Target, the cytotoxic translational repressor of a bacterial toxin-antitoxin stability system: MKWIIETTKKAGKQLNKLPESARLAYFTLAKEMELYGPYRTNWQHYGKLKNSDDCYHCHIVSGKPTYVVCWEIQDKKLKILEVYYVGTHENVPY

Starting antibody Fv, numbered sequentially along each chain: VH: EVQLVESGGGLVQPGGSLRLSCAASGFNFDDSRMVWVRQAPGKGLEWVAFINWNNGRTYYADTMKGRFTISRDNSKNTLYLQMNSLRAEDTAVYYCTRLGMGTRILGVWGQGTLVTVSS VL: DIQMTQSPSSLSASVGDRVTITCSASSSVRRVYWYQQKPGKSPKPWIYRDNNLESGVPSRFSGSGSGTDFTLTISSLQPEDFATYYCQHSDSYPYTFGQGTKVEIK

Predicted complex (target, then binder):
């Protein structure tokens, strides 16, 4: 069963502002999460965020700047996760 | 100041309908996930319904499914609960709450609005 | 749905007592949240994720547990702690609550 990938309003706006290479990398990550779930150990710097219930992150583009995606697993049974940050490493919410 | 204020409670006969409203202020309502929780007199807390930051995803407790509709109007910073086919067991104080991002605690609560279903 | 069962349903204790409230889930959950409610008032968030106290919550409160069994402990009960306490899980919708534990003055 596929995972439902949702975005916050803020993350949706951040997606629209990404340079093309970062946007394509994001959609690759999102498709992988849709098909195979939120545990993306194959992505650089993937990890669970400390002191969060089920928040995870990874780097989607390394460079100047580095781009990061943060997501929350909302419901493992219904297979719902929500992306709440897509942006530069400098402005991550953690 | 972060605030949630419920309204629209009152006395209604079984089978009747009522629409509850919750006015939000002091935070970005457009990015929030919202929950209705109820408490029957002298009883515990019961999860009623959830809505994401828009009207695209909702979830209802089984006992309310098909009878209650959660919705929101982000232009008015307002959350709604439409209650139809009301029963005596729906008598409760209804609370509007905000579900946290990253931490799934119900961090902000309104004062509640009383719904009484009786003949 | 995951059911949350609190024990005891009520207790009487004196100021200074150590109080323990338990919360059992019908299936394994990763963590629980605790709320305090005083009569006529809305619930207040109290403890989130294991043992993280909300702002303004005294250090005499703590949470622990894993799997299906969780506890809230008050190390030295104070007059302002007399209230009803609810646990809640957040593993899957609906995020159900325990029935509550009323802490009363002896």
């Amino acid at each position: 069963m596929k995972w439902i990938i949702e975005t916050t309003k803020k993350a949706g706006k951040q997606l629209n502002k990404l340079p093309e290479s970062a946007r394509l990398a994001y959609f690759t990550l999102a498709k992988e999460m849709e098909l195979y779930g939120p545990y993306r150990t194959n992505w650089q710097h993937y990890g669970k965020l400390k002191n969060s219930d089920d928040c995870y992150h990874c780097h989607i583009v390394s460079g100047k700047p580095t781009y990061v995606v943060c997501w929350e697993i909302q419901d493992k049974k219904l297979k719902i996760l929500e992306v709440y940050y897509v942006g530069t490493h400098e402005n991550v919410p953690y | 100041e972060v605030q949630l204020v419920e309204s629209g409670g009152g006395l209604v006969q079984p089978g009747g309908s009522l629409r509850l409203s919750c006015a939000a202020s002091g935070f970005n309502f457009d990015d929030s996930r919202m929950v209705w929780v109820r408490q029957a007199p002298g009883k515990g807390l019961e999860w009623v319904a959830f809505i994401n930051w828009n009207n695209g995803r909702t979830y209802y407790a089984d006992t309310m499914k098909g009878r209650f509709t959660i919705s929101r109007d982000n232009s008015k910073n307002t959350l709604y609960l439409q209650m139809n086919s009301l029963r005596a067991e729906d008598t409760a104080v209804y609370y509007c709450t905000r579900l946290g991002m990253g931490t799934r605690i119900l961090g902000v609560w309104g004062q509640g609005t009383l719904v009484t279903v009786s003949s | 749905d995951i059911q949350m069962t609190q024990s005891p349903s009520s207790l009487s204790a004196s100021v200074g007592d150590r109080v323990t409230i338990t919360c059992s889930a019908s299936s394994s959950v990763r963590r629980v949240y605790w709320y305090q409610q005083k009569p006529g008032k809305s619930p207040k968030p109290w403890i989130y994720r294991d043992n993280n106290l909300e702002s303004g919550v005294p250090s005499r409160f703590s949470g622990s547990g894993s799997g299906t069994d969780f506890t809230l402990t008050i190390s030295s009960l104070q007059p302002e702690d007399f209230a009803t306490y609810y646990c809640q899980h957040s593993d899957s919708y609906p995020y159900t609550f325990g029935q509550g534990t009323k802490v009363e003055i002896k």

All structures here were computed, and every binding outcome is a prediction from those models rather than a measurement.

## Trial 1

VH R33Y and VL R49Y replaced two arginines. VH R33, in CDR-H1, formed a salt bridge with target E72 and packed against Q74. VL R49, in CDR-L2, lay along the target's N51–D53 loop, bridging to D53. Predicted affinity was far lower, so the starting design remained the parent. The variant could not be placed reliably. Losing two charge pairs was a plausible cause, though their shares could not be separated.

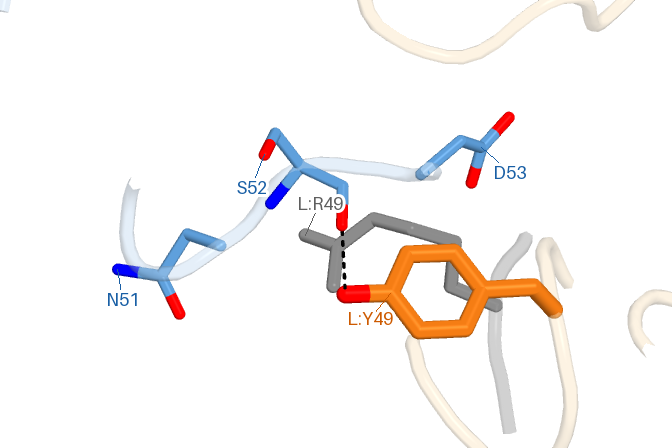
VL R49Y beside target N51, S52 and D53, with the old side chain gray, the new one orange and target residues blue. Here and below, any dashes link polar atoms that lie close in one sampled model; the text goes by what most predictions agree on, which may be fewer bonds.

## Trial 2

VH D30F changed a CDR-H1 aspartate that formed a salt bridge with K9, in a target helix. This was predicted to impair binding severely and was dropped. No dependable pose emerged. Phenylalanine cannot pair with a lysine as a carboxylate does, suggesting that this charge helped anchor the antibody.

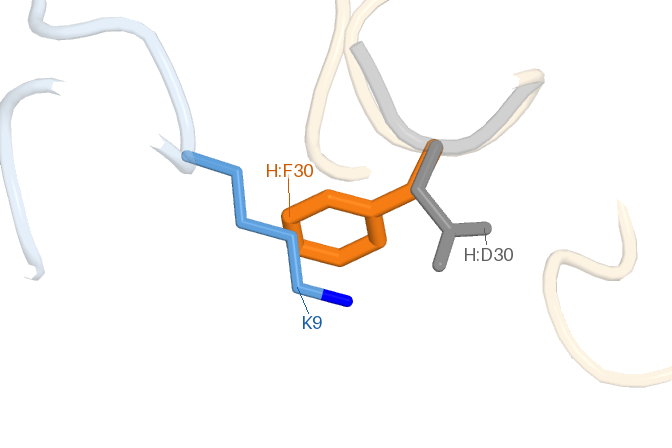
VH D30F near target K9, with the variant overlaid on the parent's pose.

## Trial 3

VH R104Y was combined with VL R49Y, at the arginine paired with target D53. VH R104, in CDR-H3, bridged to target D54 and E72, hydrogen-bonded to D53 and the I73 backbone, and packed against Q74. The pair gave a large predicted loss and was discarded. Its pose was uncertain, but it had removed two positive charges facing an acidic patch, a likely explanation.

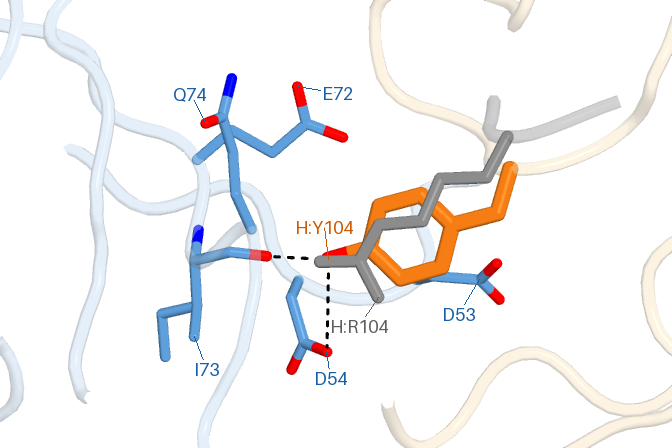
VH R104Y with target D53, D54, E72, I73 and Q74.

## Trial 4

VL R31Y altered a CDR-L1 arginine that made a salt bridge and a hydrogen bond with target D53 but sat near the positive K48. Predicted affinity was higher, and this variant became the parent. The tyrosine packed against target D53 without the arginine's polar contacts. Relief of repulsion from K48 may have outweighed the lost bridge, especially with VL R49 still pairing with D53.

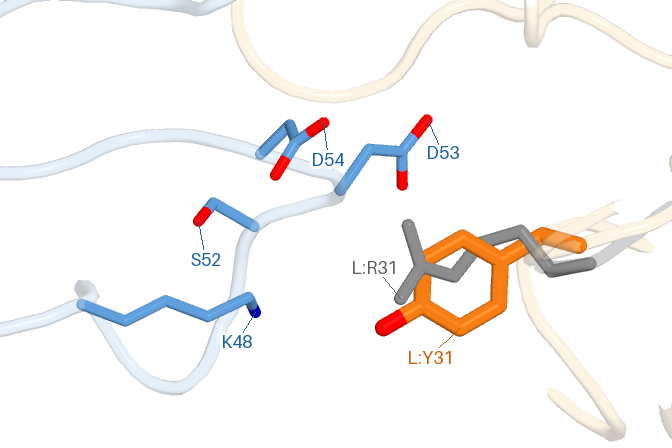
VL R31Y with target K48, S52, D53 and D54.

## Trial 5

VH T103I came with VL Y33G. VH T103, in CDR-H3, only grazed target D53, whereas VL Y33, in CDR-L1, packed against it and hydrogen-bonded to it. The mutations were predicted to destabilize the complex and were not kept. The isoleucine merely brushed target N51 and D53, the glycine made no lasting contact, and VL R49 lost its salt bridge. Weaker support around D53 was the likely cost.

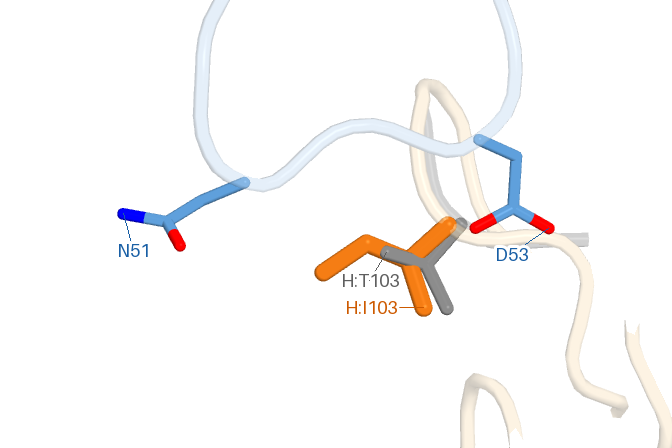
VH T103I near target N51 and D53.

## Trial 6

VH N54A changed a CDR-H2 residue with no persistent target contact, and VH M101F changed a CDR-H3 methionine resting against target Y84. Predicted affinity was about the same, and the parent stayed. The alanine made no lasting contact, while the phenylalanine still packed against Y84. VH W53 gained a hydrogen bond to target E82, but VH D31 lost its bonds to the target's K9 and K10 backbone, so such shifts may have canceled.

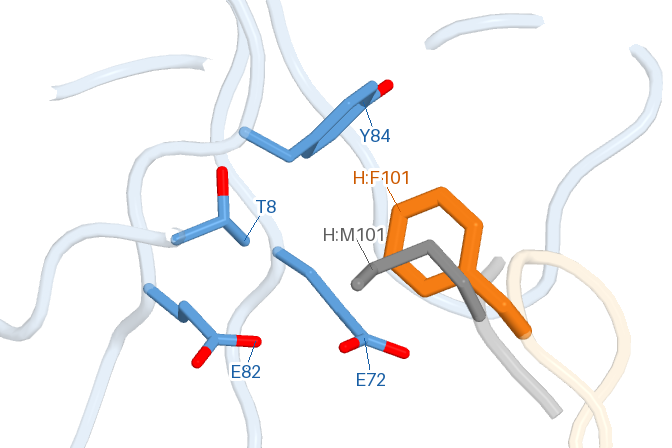
VH M101F with target Y84, E72, E82 and T8.

## Trial 7

VH R33K and VL R30K both preserved charge. VH R33 paired with target E72, while VL R30, in CDR-L1, paired with target D54 but lay close to K76. No appreciable change in binding was predicted, and neither was retained. VH K33 bridged to target E82 instead. VL K30 kept the D54 bridge and bonded to the D53 backbone, but now approached target K48. The balance of attraction and repulsion had apparently changed little.

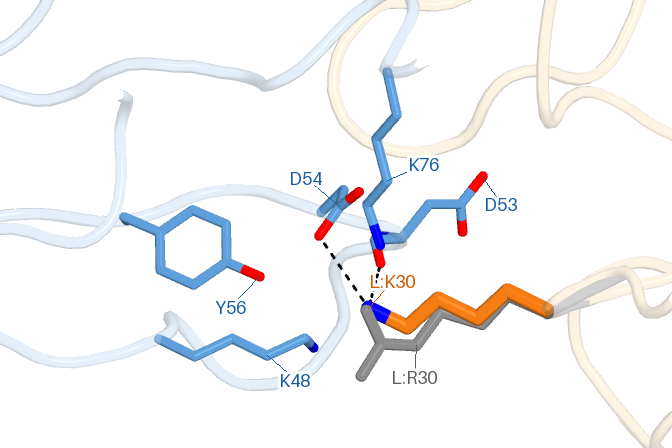
VL R30K with target K48, D53, D54 and K76.

## Trial 8

VL Y33W and VL Y93E replaced two tyrosines. VL Y33 hydrogen-bonded to and packed against target D53. VL Y93, in CDR-L3, packed against target D75 and bonded to it through its own backbone. A large predicted loss ruled the pair out. The model gave no trustworthy pose. Tryptophan may have fitted poorly beside D53, glutamate may have repelled D75, or both.

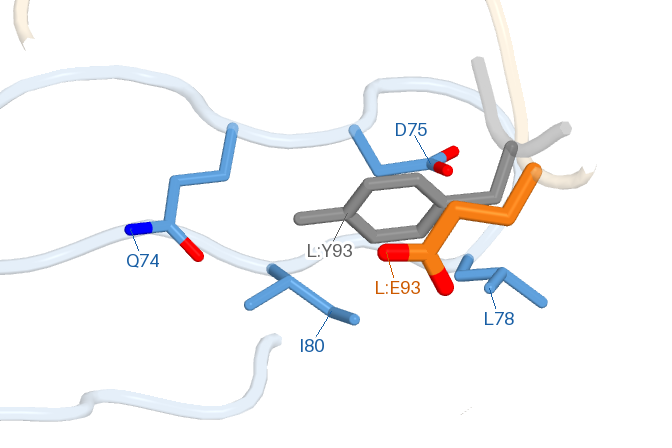
VL Y93E with target Q74, D75, L78 and I80.

## Trial 9

VH R57N shortened a CDR-H2 arginine that reached across the target's strands, bridging to E6, packing against E6 and I80, and hydrogen-bonding to Q74. It was predicted to impair binding, leaving the parent unchanged. The asparagine only skimmed target E6. In this background, nothing seemed to make up for the lost charge and reach.

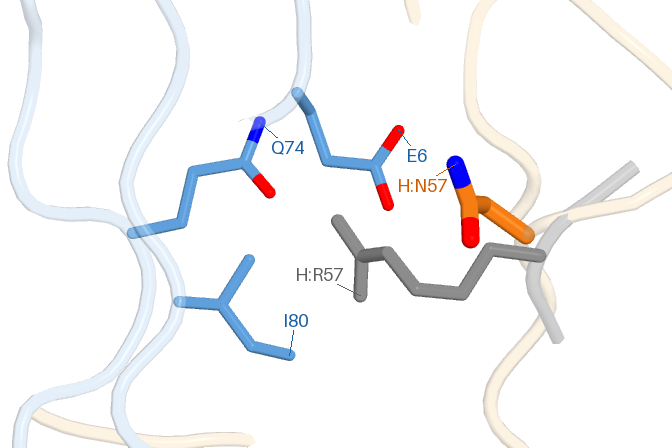
VH R57N with target E6, Q74 and I80.

## Trial 10

VH N52L was paired with VL Y33D. VH N52, in CDR-H2, hydrogen-bonded to target E82, and VL Y33 held target D53. Predicted affinity fell sharply, and both were dropped. With no reliable pose, the explanation rested on chemistry: leucine cannot donate a side-chain hydrogen bond, and aspartate would put a negative charge beside D53.

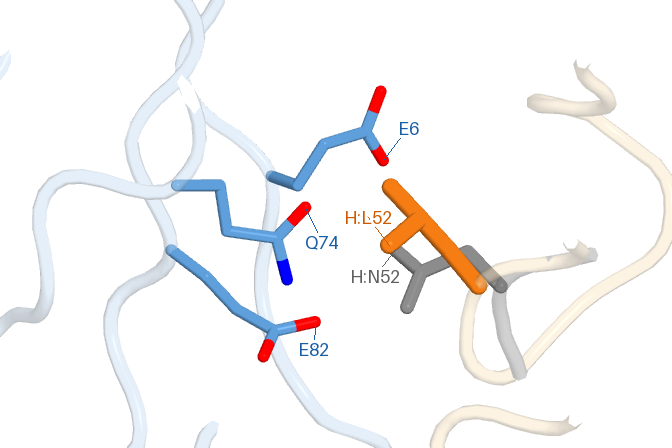
VH N52L with target E6, Q74 and E82.

## Trial 11

VL Y33H alone changed the tyrosine that packed against and hydrogen-bonded to target D53. It was predicted to destabilize the complex greatly and was rejected. The binding arrangement was left uncertain. Histidine is aromatic and can hydrogen-bond, but it is shorter, so tyrosine's reach and shape probably mattered. That also fitted the losses in variants carrying glycine, tryptophan or aspartate here.

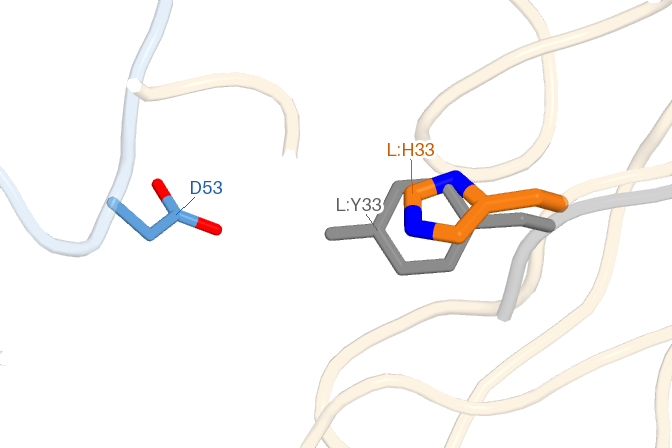
VL Y33H beside target D53.

## Trial 12

VH R104Y was tried with VL S92Y. VH R104 bridged to target D54 and E72, while VL S92, in CDR-L3, only lightly touched target D75 and K77. Predicted affinity was much lower, so the parent stood. No convincing pose was found. Both variants with VH Y104 had now fared badly, consistent with a need for positive charge there, although each carried a second mutation.

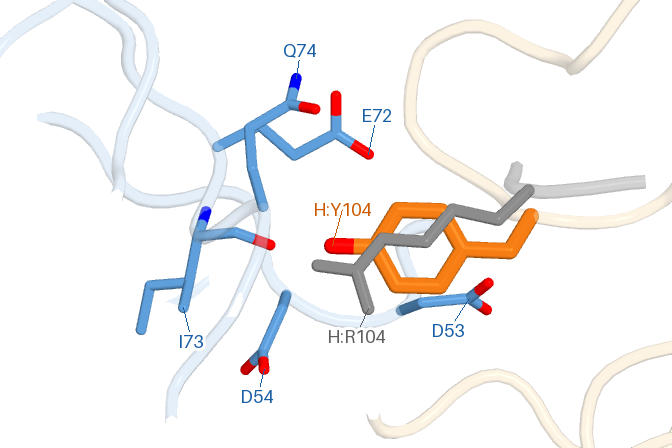
VH R104Y among target D53, D54, E72, I73 and Q74.

## Trial 13

VH N54T and VH Y59W both lay in CDR-H2. VH N54 had no lasting target contact, and VH Y59 packed against target L78. The result was a predicted loss, and neither was carried forward. Neither new side chain held a contact with the target. The larger tryptophan may have been unable to settle against L78 as tyrosine had.

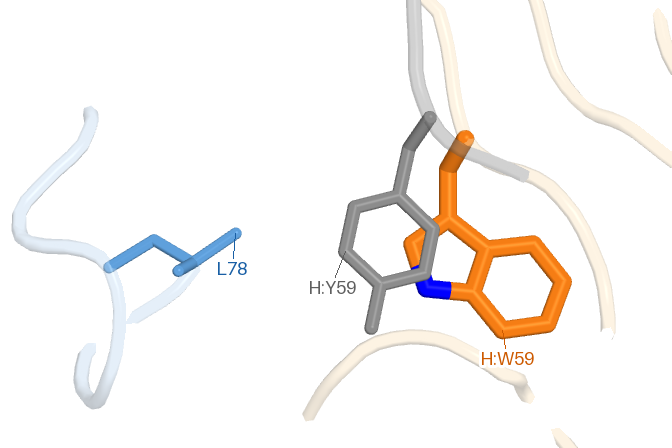
VH Y59W near target L78.

## Trial 14

VH M101Q and VH R104K changed CDR-H3. VH M101 packed against target Y84, while VH R104 bridged to target D54 and E72 and contacted D53, I73 and Q74. Together they were predicted to improve binding, giving a new parent. The glutamine still packed against Y84. The lysine kept the D54 bridge and the hydrogen bonds to D53 and I73, but packed against E72 instead of bridging to it. VH G102 gained a backbone hydrogen bond to target E72. The loop may have seated better with its charge intact, though neither mutation could be credited alone.

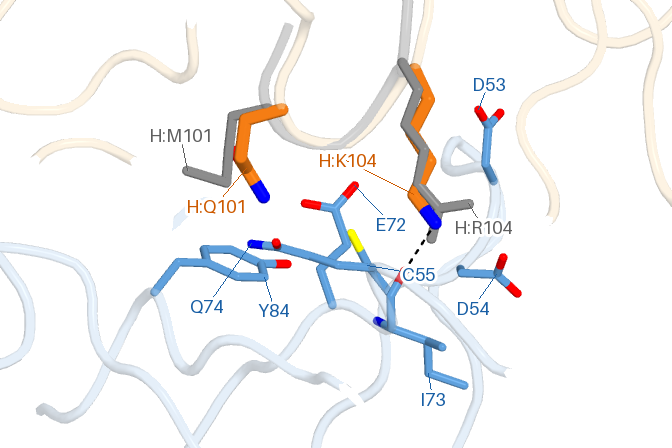
VH R104K and VH M101Q with target D53, D54, E72, I73 and Y84.

## Trial 15

VH R57F accompanied VH G102D. VH R57 bridged to target E6 and packed against I4, E6 and I80. VH G102, in CDR-H3, used its backbone to hydrogen-bond to target D53 and E72. The combination was predicted to impair binding badly and was abandoned. The phenylalanine retained only the I80 contact. The aspartate kept the D53 bond but lost the one to E72, although VH K104 regained a bridge there. Adding an acid near E72 while abandoning E6 probably explained the loss.

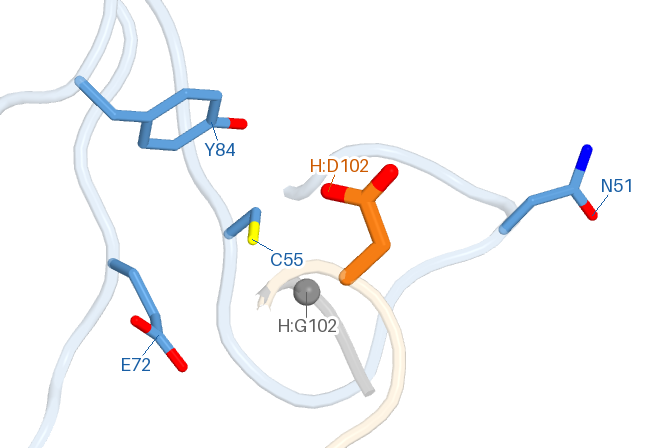
VH G102D with target N51, C55, E72 and Y84.

## Trial 16

VL R49K changed the arginine that packed against target S52 and D53 and bridged to D53. Predicted affinity was lower, and the arginine stayed. The lysine made only a hydrogen bond to the target's S52 backbone, and a new bond between VL Y31 and target K48 did not compensate. Charge alone seemed insufficient: arginine's broad, flat tip probably let it lie along the loop while pairing with D53.

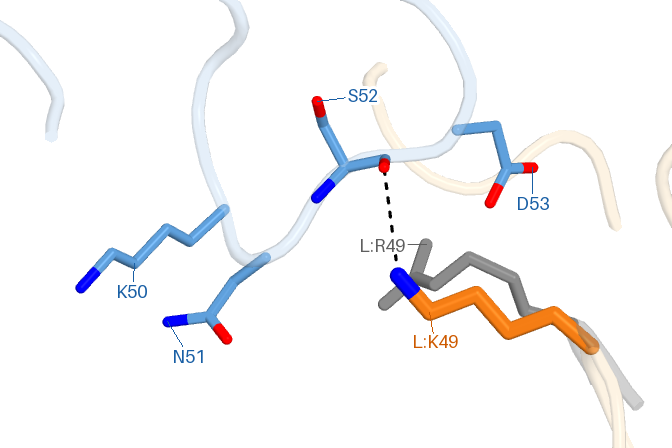
VL R49K with target K50, N51, S52 and D53.

## Trial 17

VH G56S was combined with VL R30S. VH G56, in CDR-H2, had no persistent target contact. VL R30 bridged to target D54 but pressed against the like-charged K76. The pair was predicted to stabilize the complex and became the parent. VH S56 just brushed target E6, while VL S30 hydrogen-bonded to K76. VL D91 also gained a backbone bond to target K76, and VL Y93 a hydrogen bond to Q74. Trading repulsion for hydrogen bonding plausibly helped, though the two mutations were not separated.

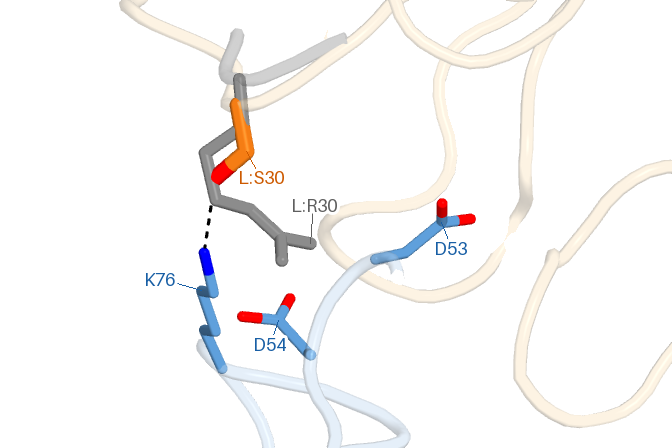
VL R30S with target D53, D54 and K76.

## Trial 18

VH R57N returned, now with VL Y93F. VH R57 bridged to target E6 and packed against E6 and I80. VL Y93 hydrogen-bonded to target Q74 and contacted D75 through packing and a backbone bond. A predicted gain followed, and both were kept. The asparagine packed against E6, and the phenylalanine packed against Q74 and D75, retaining the backbone bond. VH F50 newly packed against target Q74, and VH D31 against T8 and K9. Since VH R57N alone had been unfavorable earlier, this closer fit probably depended on VL Y93F or the intervening mutations.

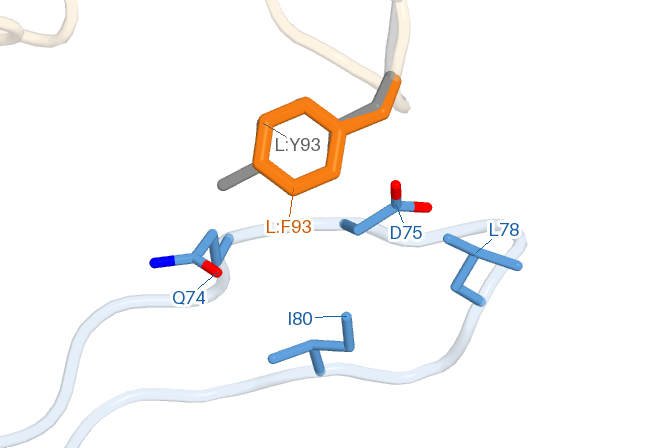
VL Y93F with target Q74, D75, L78 and I80.

## Overall best design

The best design came from trial 18 and had far higher predicted affinity than the start, with a confidently modeled interface. It carried VH G56S, R57N, M101Q and R104K, and VL R30S, R31Y and Y93F.

Final sequence: VH: EVQLVESGGGLVQPGGSLRLSCAASGFNFDDSRMVWVRQAPGKGLEWVAFINWNNSNTYYADTMKGRFTISRDNSKNTLYLQMNSLRAEDTAVYYCTRLGQGTKILGVWGQGTLVTVSS VL: DIQMTQSPSSLSASVGDRVTITCSASSSVSYVYWYQQKPGKSPKPWIYRDNNLESGVPSRFSGSGSGTDFTLTISSLQPEDFATYYCQHSDSFPYTFGQGTKVEIK

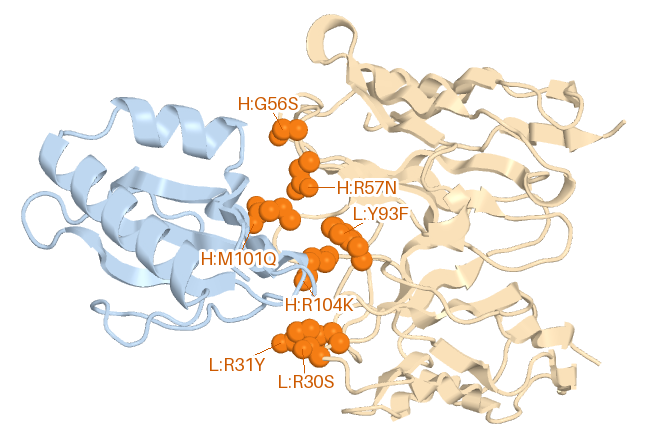
The whole final complex, with the target pale blue, the binder pale orange and side chains differing from the start as orange spheres.

## What the target wants

The predictions favored surrounding target D53 with tyrosines at VL 31 and VL 33 and an arginine at VL 49, supported by the CDR-H3 backbone. They favored positive side chains at VH 33 and VH 104 facing the acidic patch around target E72, an aspartate at VH 30 for target K9, and a hydrogen-bonding asparagine at VH 52 near target E6 and E82.

Near target K48 and K76, neutral hydrogen-bonding residues at VL 30 and VL 31 were preferred, even at the cost of salt bridges. Aromatic packing came from VH W53 on target T8 and K9, VH Y59 on L78, and VH F50 and VL F93 on Q74. The choice at VH 57 depended on context.

The predictions argued against replacing VL Y33, VL R49 or VH D30, even conservatively for the first two. They also disfavored, from paired mutations only, aromatics in place of the positive charges at VH 33 and VH 104, and acids beside target D53, E72 or D75.